# Reading an antibody interface, swap by swap

The surface this binder covers combines helices, strands and loops, with aromatic side chains lying among charged and polar ones. It belongs to a Bacteroidota protein annotated as containing a calcium/calmodulin-dependent protein kinase II association domain. Every structure and binding outcome here is computed, and none is measured.

Target sequence: MKHLFICSTLLFVLPMACRQADTQTQTATTTFDEGKETAAILQVIEGETKCFFDGNYDCWAKHWVHQPYAMQAWNNDDGTYDAAIGWEKINAQGKEWIEKYYKNGKNVVHPVVKREKPQVKFYGENVAYLLWKQYNANSAKTHYIISQETRLMEKHDGAWQIANVSAFWNAKSRVSVDSLNAILP

Starting antibody Fv: VH: QVQLVQSGSELKKPGASVKVSCKASGYDFEDGAINWVRQAPGQGLEWMGWIEVDSSEPTYAQGFTGRFVFSLDTSVSTAYLQISSLKAEDTAVYYCARTAARFYRPIEHPVGMDVWGQGTTVTVSS VL: DIQMTQSPSTLSASVGDRVTITCRASQSVFSWLAWYQQKPGKAPKLLIYKADTLQSGVPSRFSGSGSGTEFTLTISSLQPDDFATYYCQQYLSVSLTFGQGTKLEIK

Predicted complex (target, then binder):
């Protein structure tokens, strides 16, 4: 970026010129494009879900930060919650889930979710916090249950990864397919 | 309050039929499955199968694919077990039980049976 | 079907004892295992699901462990209310199966 000039002169006292530092030698600076980064983040969020329910372990695992502070957590309708703290626990759960749906001869479960546009906050260029409302279809696809979603995202080696998943379910919500199609076509 | 309330005890003769009801309240009946579990006198628990409420699709355990029929009336949030051609060996307590659902990611998934009916004793004697 | 075998069939213990009940699956069920408690004349109660997770309202003296084919239910300090029959149950497959039960009796 070229420097902006701060010009402070006493015109009658100094043989002054207000100099703009418009030509200091600068290396090209990389501008942070929040729109492009948001699009990349959303591809990771969507891709993680798709890879998981396709049973593609390698694809799924690449979307996560593999650190002891990684976490996924959500509430249940009985007032309790589930939390997997650390990649080791998240990974173990994921493997068991993939194995359950593949080894039991059941068709791969493909959830139908509809996501409202997220709010996105960047903390520097390598951390992002996202939140949105999500509509999660039941197995028969006859209605949706609402969750309030958050994600913490970290950028490593040019790729966005998930560090935190939180879902706050409104477990008693029931949104008809017709109502939702009118709102989120 | 989540509840499953079953119909009262039955005394039947061999060859008769019985229909046990299981009325659900306090939760969205269409979002789960109802299991049927048999317990003969002095014996352990025996899973008979379940019925998915949203699809009305029954699954029967091996040995329960003939005289045992699961059905639903969603208008009154009720599941039914019908046993035809009753035999003395059908003497048991019959439980209905809801498959517990927990959230995982964007889905509900089954875990154990968290809510049970009080049981219906069916006695078959000549 | 996946067969579930519990041991022992009957266990005698005193209040305050640490009690361990085992459950073995005929093939791996990973962690898709639940434990139930049943008192005479009553419906079963879910204690533990996913091998080690306590159901809401279950006292912390109950714990579960294991994965694959071998599972344990532990009661760290037996209370009078804990004398009951305990069942394990796998839910990996669409055909659910119970163990034969373990009766825990007062010594």
């Amino acid at each position: 970026m070229k420097h902006l000039f701060i010009c402070s002169t006493l015109l009658f006292v100094l043989p002054m010129a207000c100099r703009q530092a418009d030509t200091q030698t600068q290396t090209a600076t990389t501008t942070f494009d929040e729109g492009k980064e948001t699009a990349a983040i959303l591809q990771v969020i969507e891709g993680e879900t798709k890879c998981f329910f396709d049973g593609n372990y390698d694809c799924w695992a690449k979307h996560w930060v593999h650190q002891p502070y990684a976490m996924q957590a959500w509430n249940n309708d009985d007032g309790t919650y589930d939390a997997a703290i650390g990649w080791e626990k998240i990974n173990a759960q994921g493997k068991e889930w993939i194995e359950k749906y593949y080894k039991n001869g059941k068709n791969v479960v493909h959830p139908v979710v509809k996501r409202e546009k997220p709010q996105v906050k960047f903390y520097g260029e390598n951390v992002a916090y996202l939140l949105w409302k999500q509509y999660n279809a039941n197995s028969a696809k006859t209605h949706y249950i609402i969750s309030q979603e958050t994600r913490l995202m970290e950028k490593h080696d040019g790729a966005w990864q998930i560090a935190n998943v939180s879902a706050f379910w409104n477990a008693k919500s029931r949104v008809s397919v017709d109502s939702l199609n009118a709102i989120l076509p | 309050q989540v509840q499953l309330v079953q119909s009262g005890s039955e005394l039947k003769k061999p060859g008769a039929s019985v229909k046990v009801s299981c009325k659900a309240s306090g939760y969205d009946f269409e979002d789960g499955a109802i299991n049927w579990v048999r317990q003969a006198p002095g014996q352990g628990l025996e899973w008979m199968g379940w019925i998915e409420v949203d699809s009305s699709e029954p699954t029967y355990a091996q040995g329960f694919t003939g005289r045992f029929v699961f059905s639903l009336d969603t208008s009154v949030s009720t599941a039914y077990l019908q046993i035809s051609s009753l035999k003395a060996e059908d003497t048991a307590v019959y439980y209905c039980a809801r498959t517990a659902a927990r959230f995982y990611r964007p889905i509900e998934h089954p875990v154990g049976m968290d809510v049970w009916g009080q049981g219906t004793t069916v006695t078959v004697s000549s | 079907d996946i067969q579930m075998t519990q041991s022992p069939s009957t266990l005698s213990a005193s209040v305050g004892d640490r009690v361990t009940i085992t459950c073995r699956a005929s093939q791996s069920v990973f962690s898709w295992l639940a434990w139930y408690q049943q008192k005479p004349g009553k419906a079963p109660k879910l204690l533990i699901y996913k091998a080690d997770t306590l159901q809401s309202g279950v006292p912390s003296r109950f714990s579960g462990s294991g994965s694959g084919t071998e599972f344990t239910l532990t009661i760290s300090s037996l209370q009078p209310d804990d004398f009951a029959t305990y069942y394990c149950q796998q839910y990996l497959s669409v055909s659910l199966t119970f163990g034969q039960g373990t009766k825990l009796e007062i010594k």

Numbering runs sequentially along each chain, not by an antibody scheme. Binder residues carry VH or VL, and all others are the target's.

At the start, CDR-H3 lies against F52, F53, W74, W97 and W169, with salt bridges to E48 and D78. CDR-H1 pairs with R174, while VL meets the helix bearing E96 and K100. Each variant is built on, and compared with, the incumbent, the best design so far.

## 1. VH A101L

Is this binder improved by VH A101L? It appears so in the prediction, and the swap is kept.

Both side chains only graze D77 from CDR-H3, so direct contact does not explain the gain. Elsewhere, VH D31 gains a hydrogen bond to N138, which suggests an indirect effect on how the loops sit.

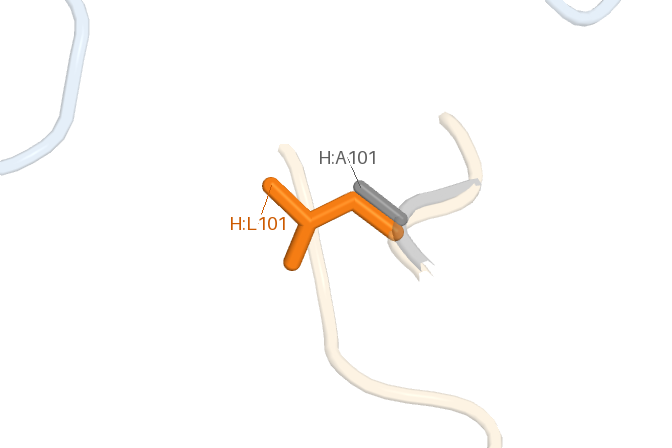
VH A101L, old side chain gray and new orange, with no target residue (blue in other close-ups) near enough to draw. Throughout, dashed lines are the polar contacts of just the one model drawn; some don't hold up in repeat predictions, and the text doesn't count them.

## 2. VH D54G

Does VH D54G bind more tightly or more loosely than the incumbent? Neither; it is predicted to bind about as well, and the incumbent stays.

The CDR-H2 aspartate rests against A140, which glycine hardly reaches. That contact seems to contribute little.

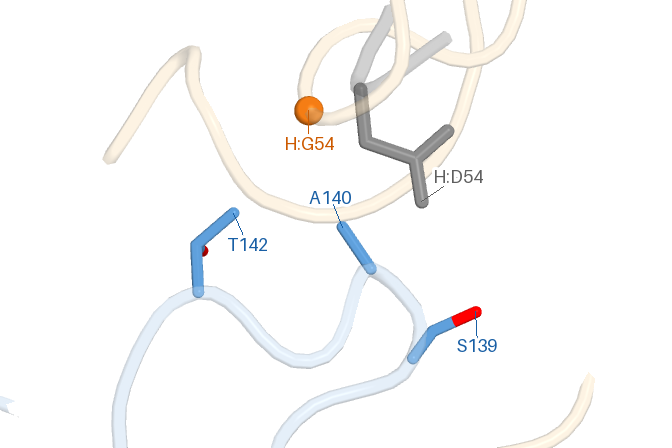
VH D54G beside S139, A140 and T142.

## 3. VL W32F

Where does VL W32F land relative to the incumbent? Above it in predicted binding, so the swap carries forward.

In CDR-L1, tryptophan contacts E96, W97 and K100. Phenylalanine keeps only E96 and K100, while VL K50 gains a salt bridge to D82. The smaller ring may let VL settle more comfortably against the helix.

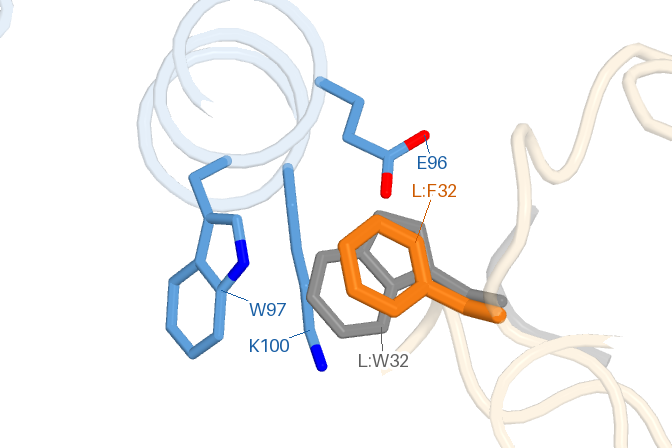
VL W32F with E96, W97 and K100.

## 4. VH D54E + VH I107L + VL Y49F

Do VH D54E + VH I107L + VL Y49F improve the binder? It appears not; predicted binding worsens.

VH E54 adds hydrogen bonds to N138, T142 and H143 and a salt bridge to R174. VH L107 extends its packing to Y101 and V109. However, framework residue VL F49 loses the tyrosine's faint contacts, and VL K50 trades D82 for E96. No single swap can be blamed, but added contacts evidently do not ensure a gain.

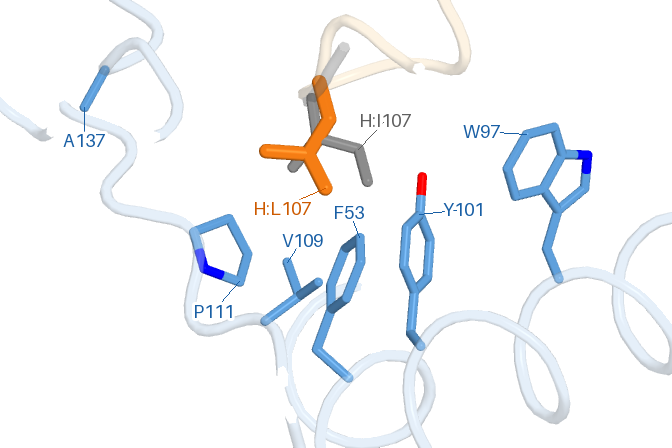
VH I107L among F53, W97, Y101, V109 and P111.

## 5. VL F30T

Is the hold tighter or looser with VL F30T? Much looser, according to the prediction.

The CDR-L1 phenylalanine lies across E96 and E99, whereas threonine reaches only E96. The VL K50 bridge to D82 also disappears. A broad ring probably suits this helix because it can cover the carbon stems of both glutamates.

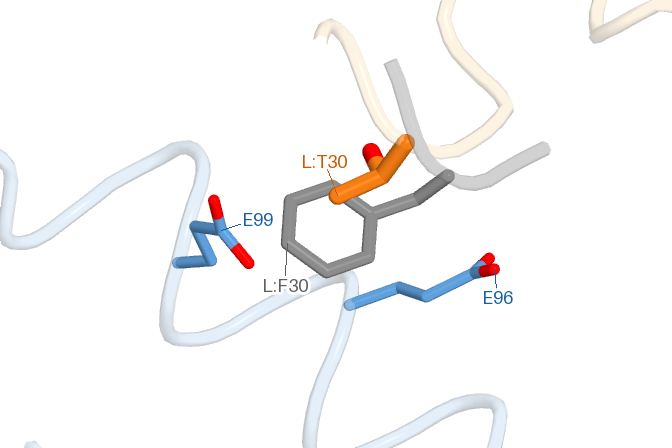
VL F30T against E96 and E99.

## 6. VL L92I

Where does VL L92I fall against the incumbent? Below it in predicted binding.

The CDR-L3 leucine leans on K100 and hydrogen-bonds through its backbone to N104. Isoleucine merely brushes K100 and K103. The two are equally large and greasy, so branching next to the backbone is the likely problem.

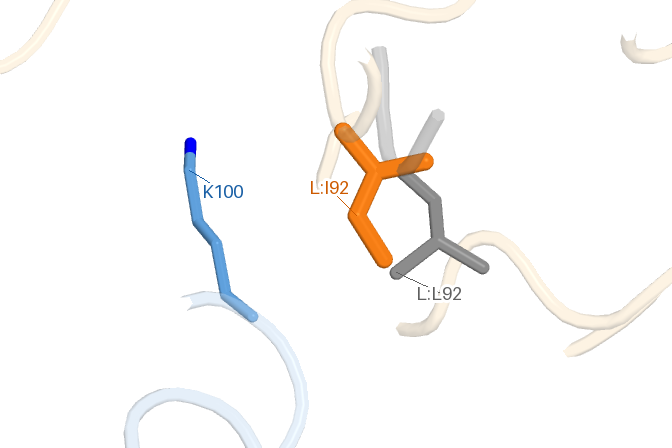
VL L92I next to K100.

## 7. VH D31T

Does VH D31T make a better binder? It appears not; modelled binding weakens.

Aspartate in CDR-H1 hydrogen-bonds to N138. Threonine engages R174 instead, and VH D28 loses its salt bridge to that arginine. Removing a negative charge near R174 and disturbing an existing pair may both carry a cost.

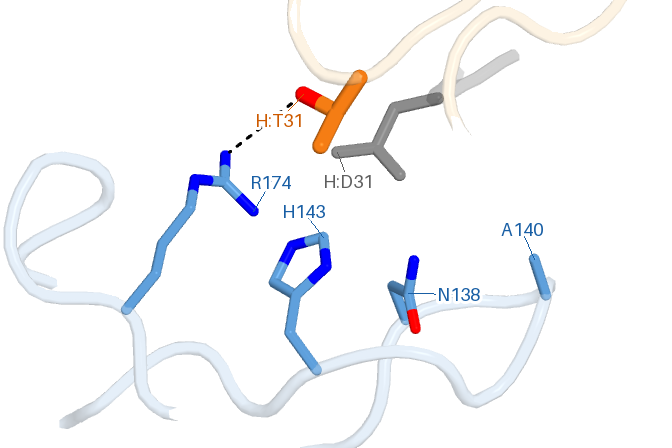
VH D31T with N138, A140, H143 and R174.

## 8. VH D28R + VH F103N + VH P106A

Does VH D28R + VH F103N + VH P106A bind more tightly or more loosely? More loosely, in the model.

VH R28 replaces a salt bridge with like charges meeting at R174. VH N103 preserves the backbone hydrogen bonds to W74 and N76 but gives up packing on N76 and A171. VH A106 retains P111 while losing T49, F53 and V113. Repulsion and thinner packing are both plausible causes, which this variant cannot separate.

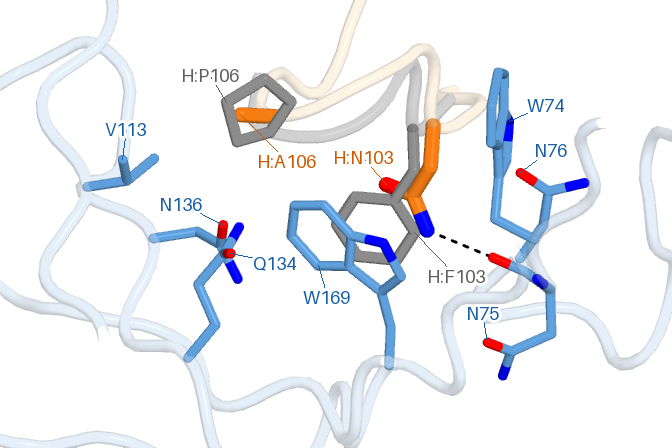
VH F103N + VH P106A near W74, N76, V113 and W169.

## 9. VH I107V + VH H109Y + VL L92F

Where does VH I107V + VH H109Y + VL L92F land? Above the incumbent in predicted binding, and all three swaps carry forward.

Though smaller, VH V107 adds W97 and V109 to its contacts with F53 and P111. VH Y109 only skims W97 and Y101, where histidine rested on W97. VL F92 covers E99 as well as K100, and its backbone hydrogen bond moves from N104 to K100. Better nonpolar fit is a reasonable reading, but the credit belongs to the set.

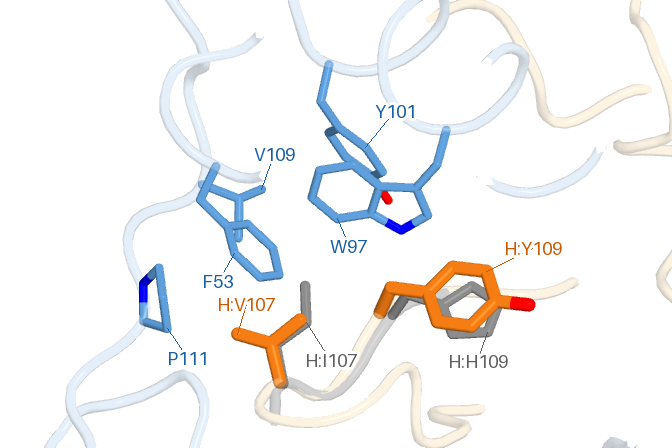
VH I107V + VH H109Y with F53, W97, Y101, V109 and P111.

## 10. VH D31G

Is the binder improved by VH D31G? It appears not; predicted binding drops sharply.

Glycine loses the N138 hydrogen bond and makes no lasting contact. Bonds from VH E108 to S139, the VL S31 backbone to E96 and VL Y49 to T80 also vanish. The aspartate may help position the whole Fv.

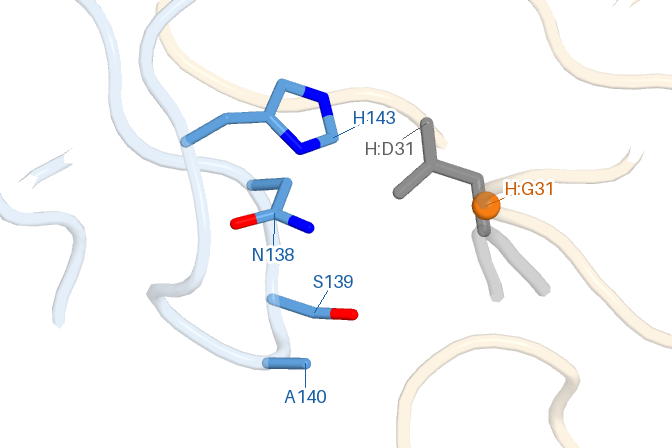
VH D31G beside N138, S139, A140 and H143.

## 11. VH F103W + VH E108D + VL Y91L

Is binding tighter or looser with VH F103W + VH E108D + VL Y91L? Looser, the prediction says.

VH W103 keeps its backbone bonds and spreads onto N75 and D77, and VL L91 keeps the backbone bond to K100. The shorter VH D108 no longer reaches the S139 backbone. Hydrogen bonds to N138, T80 and D78 disappear elsewhere, so the combination may unsettle the polar rim.

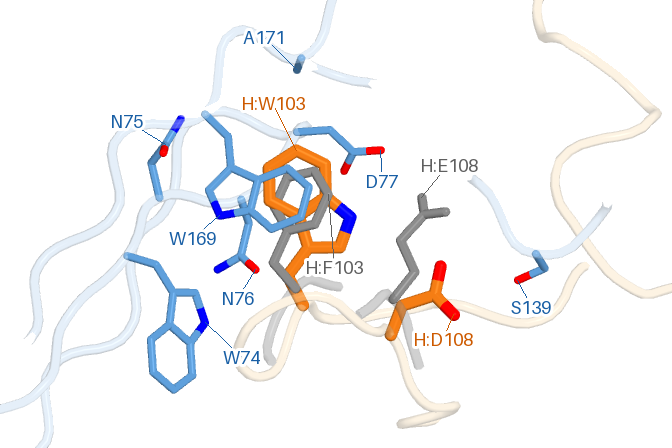
VH F103W + VH E108D near W74, N76, D77, S139 and W169.

## 12. VH D31S + VH R105H + VH P106D

How does VH D31S + VH R105H + VH P106D compare with the incumbent? It lands far below in predicted binding.

VH S31 bonds to R174 instead of N138. VH H105 reduces the E48 salt bridge to a hydrogen bond and loses Q72. VH D106 finds a salt bridge with R115, but puts charge against nonpolar F53 and V113 and near acidic E149. The binder shifts on the target, and any of these swaps could contribute.

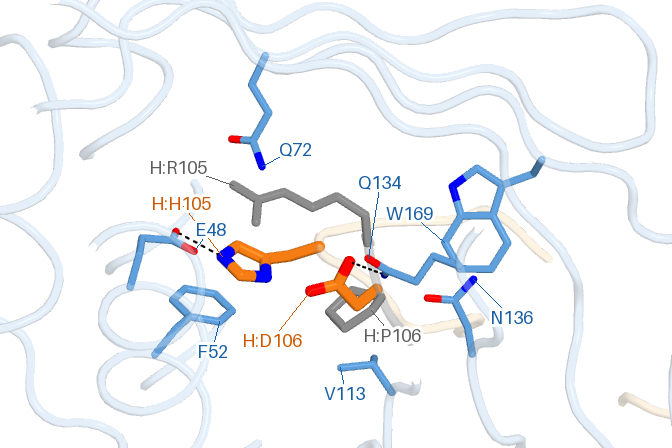
VH R105H + VH P106D among E48, F52, Q72, V113 and Q134.

## 13. VH R105G + VL F32L + VL Y49E

Do VH R105G + VL F32L + VL Y49E help? It appears not; computed binding is much weaker.

VH G105 gives up the arginine's bonds to E48 and Q72 and its packing on W74 and V165. VL L32 scarcely meets K100. VL E49 exchanges the T80 hydrogen bond for a like charge near D78. The binder shifts position, plausibly because several supports go at once.

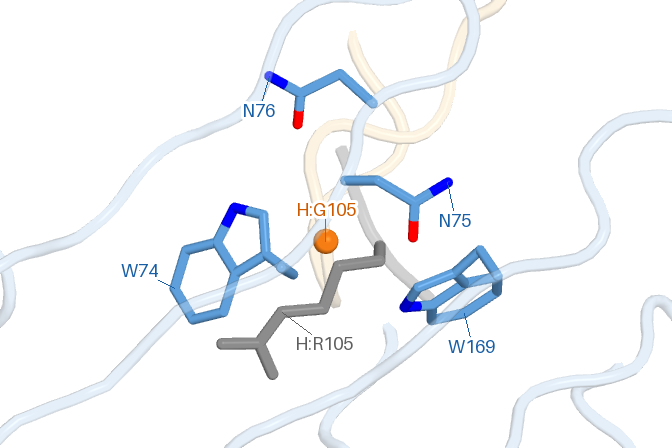
VH R105G near W74, N75, N76 and W169, with the old binder laid onto the new pose.

## 14. VL S56D

Does VL S56D bind more tightly or more loosely than the incumbent? It is expected to bind far more loosely.

The CDR-L2 serine hydrogen-bonds to the backbone of D78. Aspartate still touches that residue, but loses the bond and brings two negative charges together. Repulsion is the likely cause, and the bonds to T80 and S139 go too.

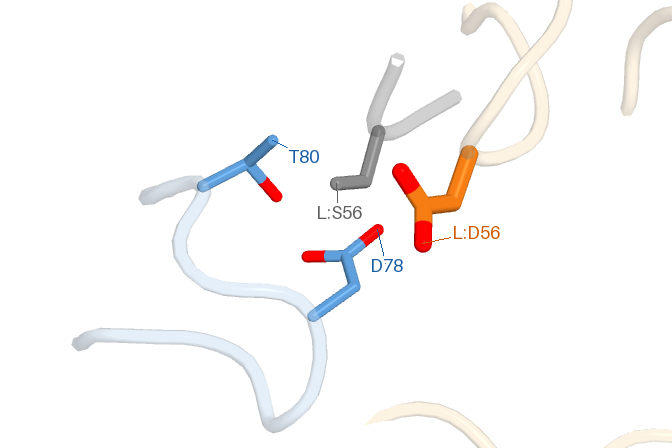
VL S56D beside D78 and T80.

## 15. VH D31N

Where does VH D31N land relative to the incumbent? Far below it in the prediction.

Asparagine has nearly the shape of aspartate and keeps the N138 hydrogen bond, yet VL loses its bonds to T80 and D78. That one bond is therefore not enough. Threonine, glycine and asparagine all remove the negative charge, which suggests that the charge itself matters.

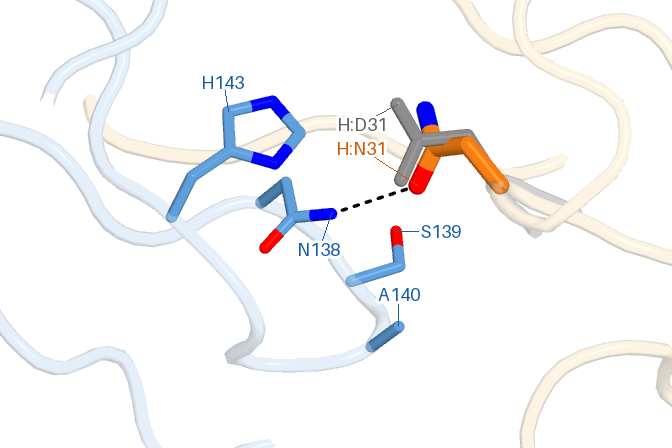
VH D31N with N138, S139, A140 and H143.

## 16. VH R105F

Is this binder improved by VH R105F? It appears not; predicted binding worsens.

Phenylalanine packs widely, against W74, Q134, E149, R151, V165 and A167, and removes the like charge near R151. It cannot bond to E48 or Q72, however, and bonds to S139, T80 and D78 also disappear. Arginine's polar tip seems worth more here than extra packing.

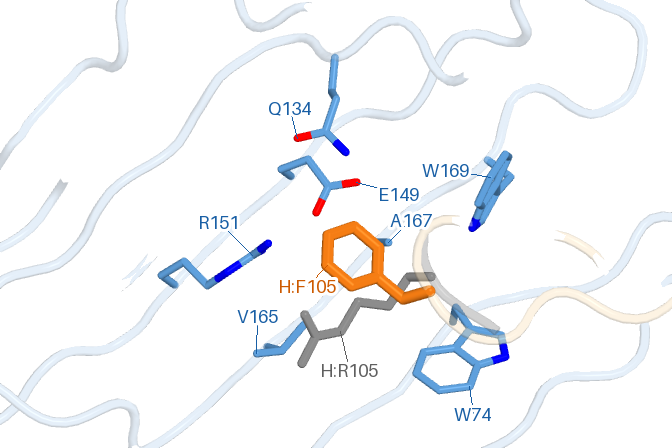
VH R105F among W74, Q134, E149, R151, V165 and A167.

## What this target wants

The best design is variant 9, which carries VH A101L + VH I107V + VH H109Y + VL W32F + VL L92F. It is predicted to bind far better than the start, with a confidently modelled interface.

Final sequence: VH: QVQLVQSGSELKKPGASVKVSCKASGYDFEDGAINWVRQAPGQGLEWMGWIEVDSSEPTYAQGFTGRFVFSLDTSVSTAYLQISSLKAEDTAVYYCARTALRFYRPVEYPVGMDVWGQGTTVTVSS VL: DIQMTQSPSTLSASVGDRVTITCRASQSVFSFLAWYQQKPGKAPKLLIYKADTLQSGVPSRFSGSGSGTEFTLTISSLQPDDFATYYCQQYFSVSLTFGQGTKLEIK

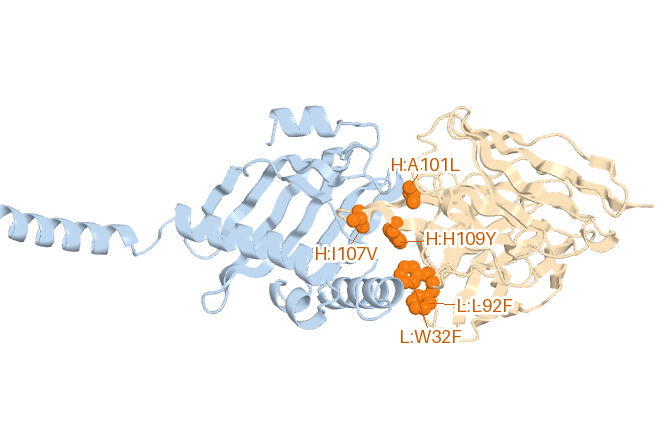
The final complex, target pale blue and binder pale orange, with side chains that differ from the start as orange spheres.

The predictions favor a largely nonpolar CDR-H3 core. VH F103 bonds through its backbone to W74 and N76, VH Y104 lies against F52, W74 and W97, and compact VH P106 and VH V107 cover F53 and P111. VH 105 is best left as arginine, which reaches E48 and Q72. Along the E96–K100 helix, phenylalanine is favored at VL 30 and VL 32, and accompanies a gain at VL 92.

At the rim, the predictions favor aspartate at VH 31 and retain VH D28 opposite R174. Near D78 and T80, they keep positive VH R102 and the neutral hydroxyls of VL S56 and VL Y49. VH 54 tolerates losing its side chain.

They disfavor neutralizing VH 31, placing an acid beside D78, shrinking VL 30 to threonine, using isoleucine at VL 92, and trading the polar bonds of VH R105 for bulk.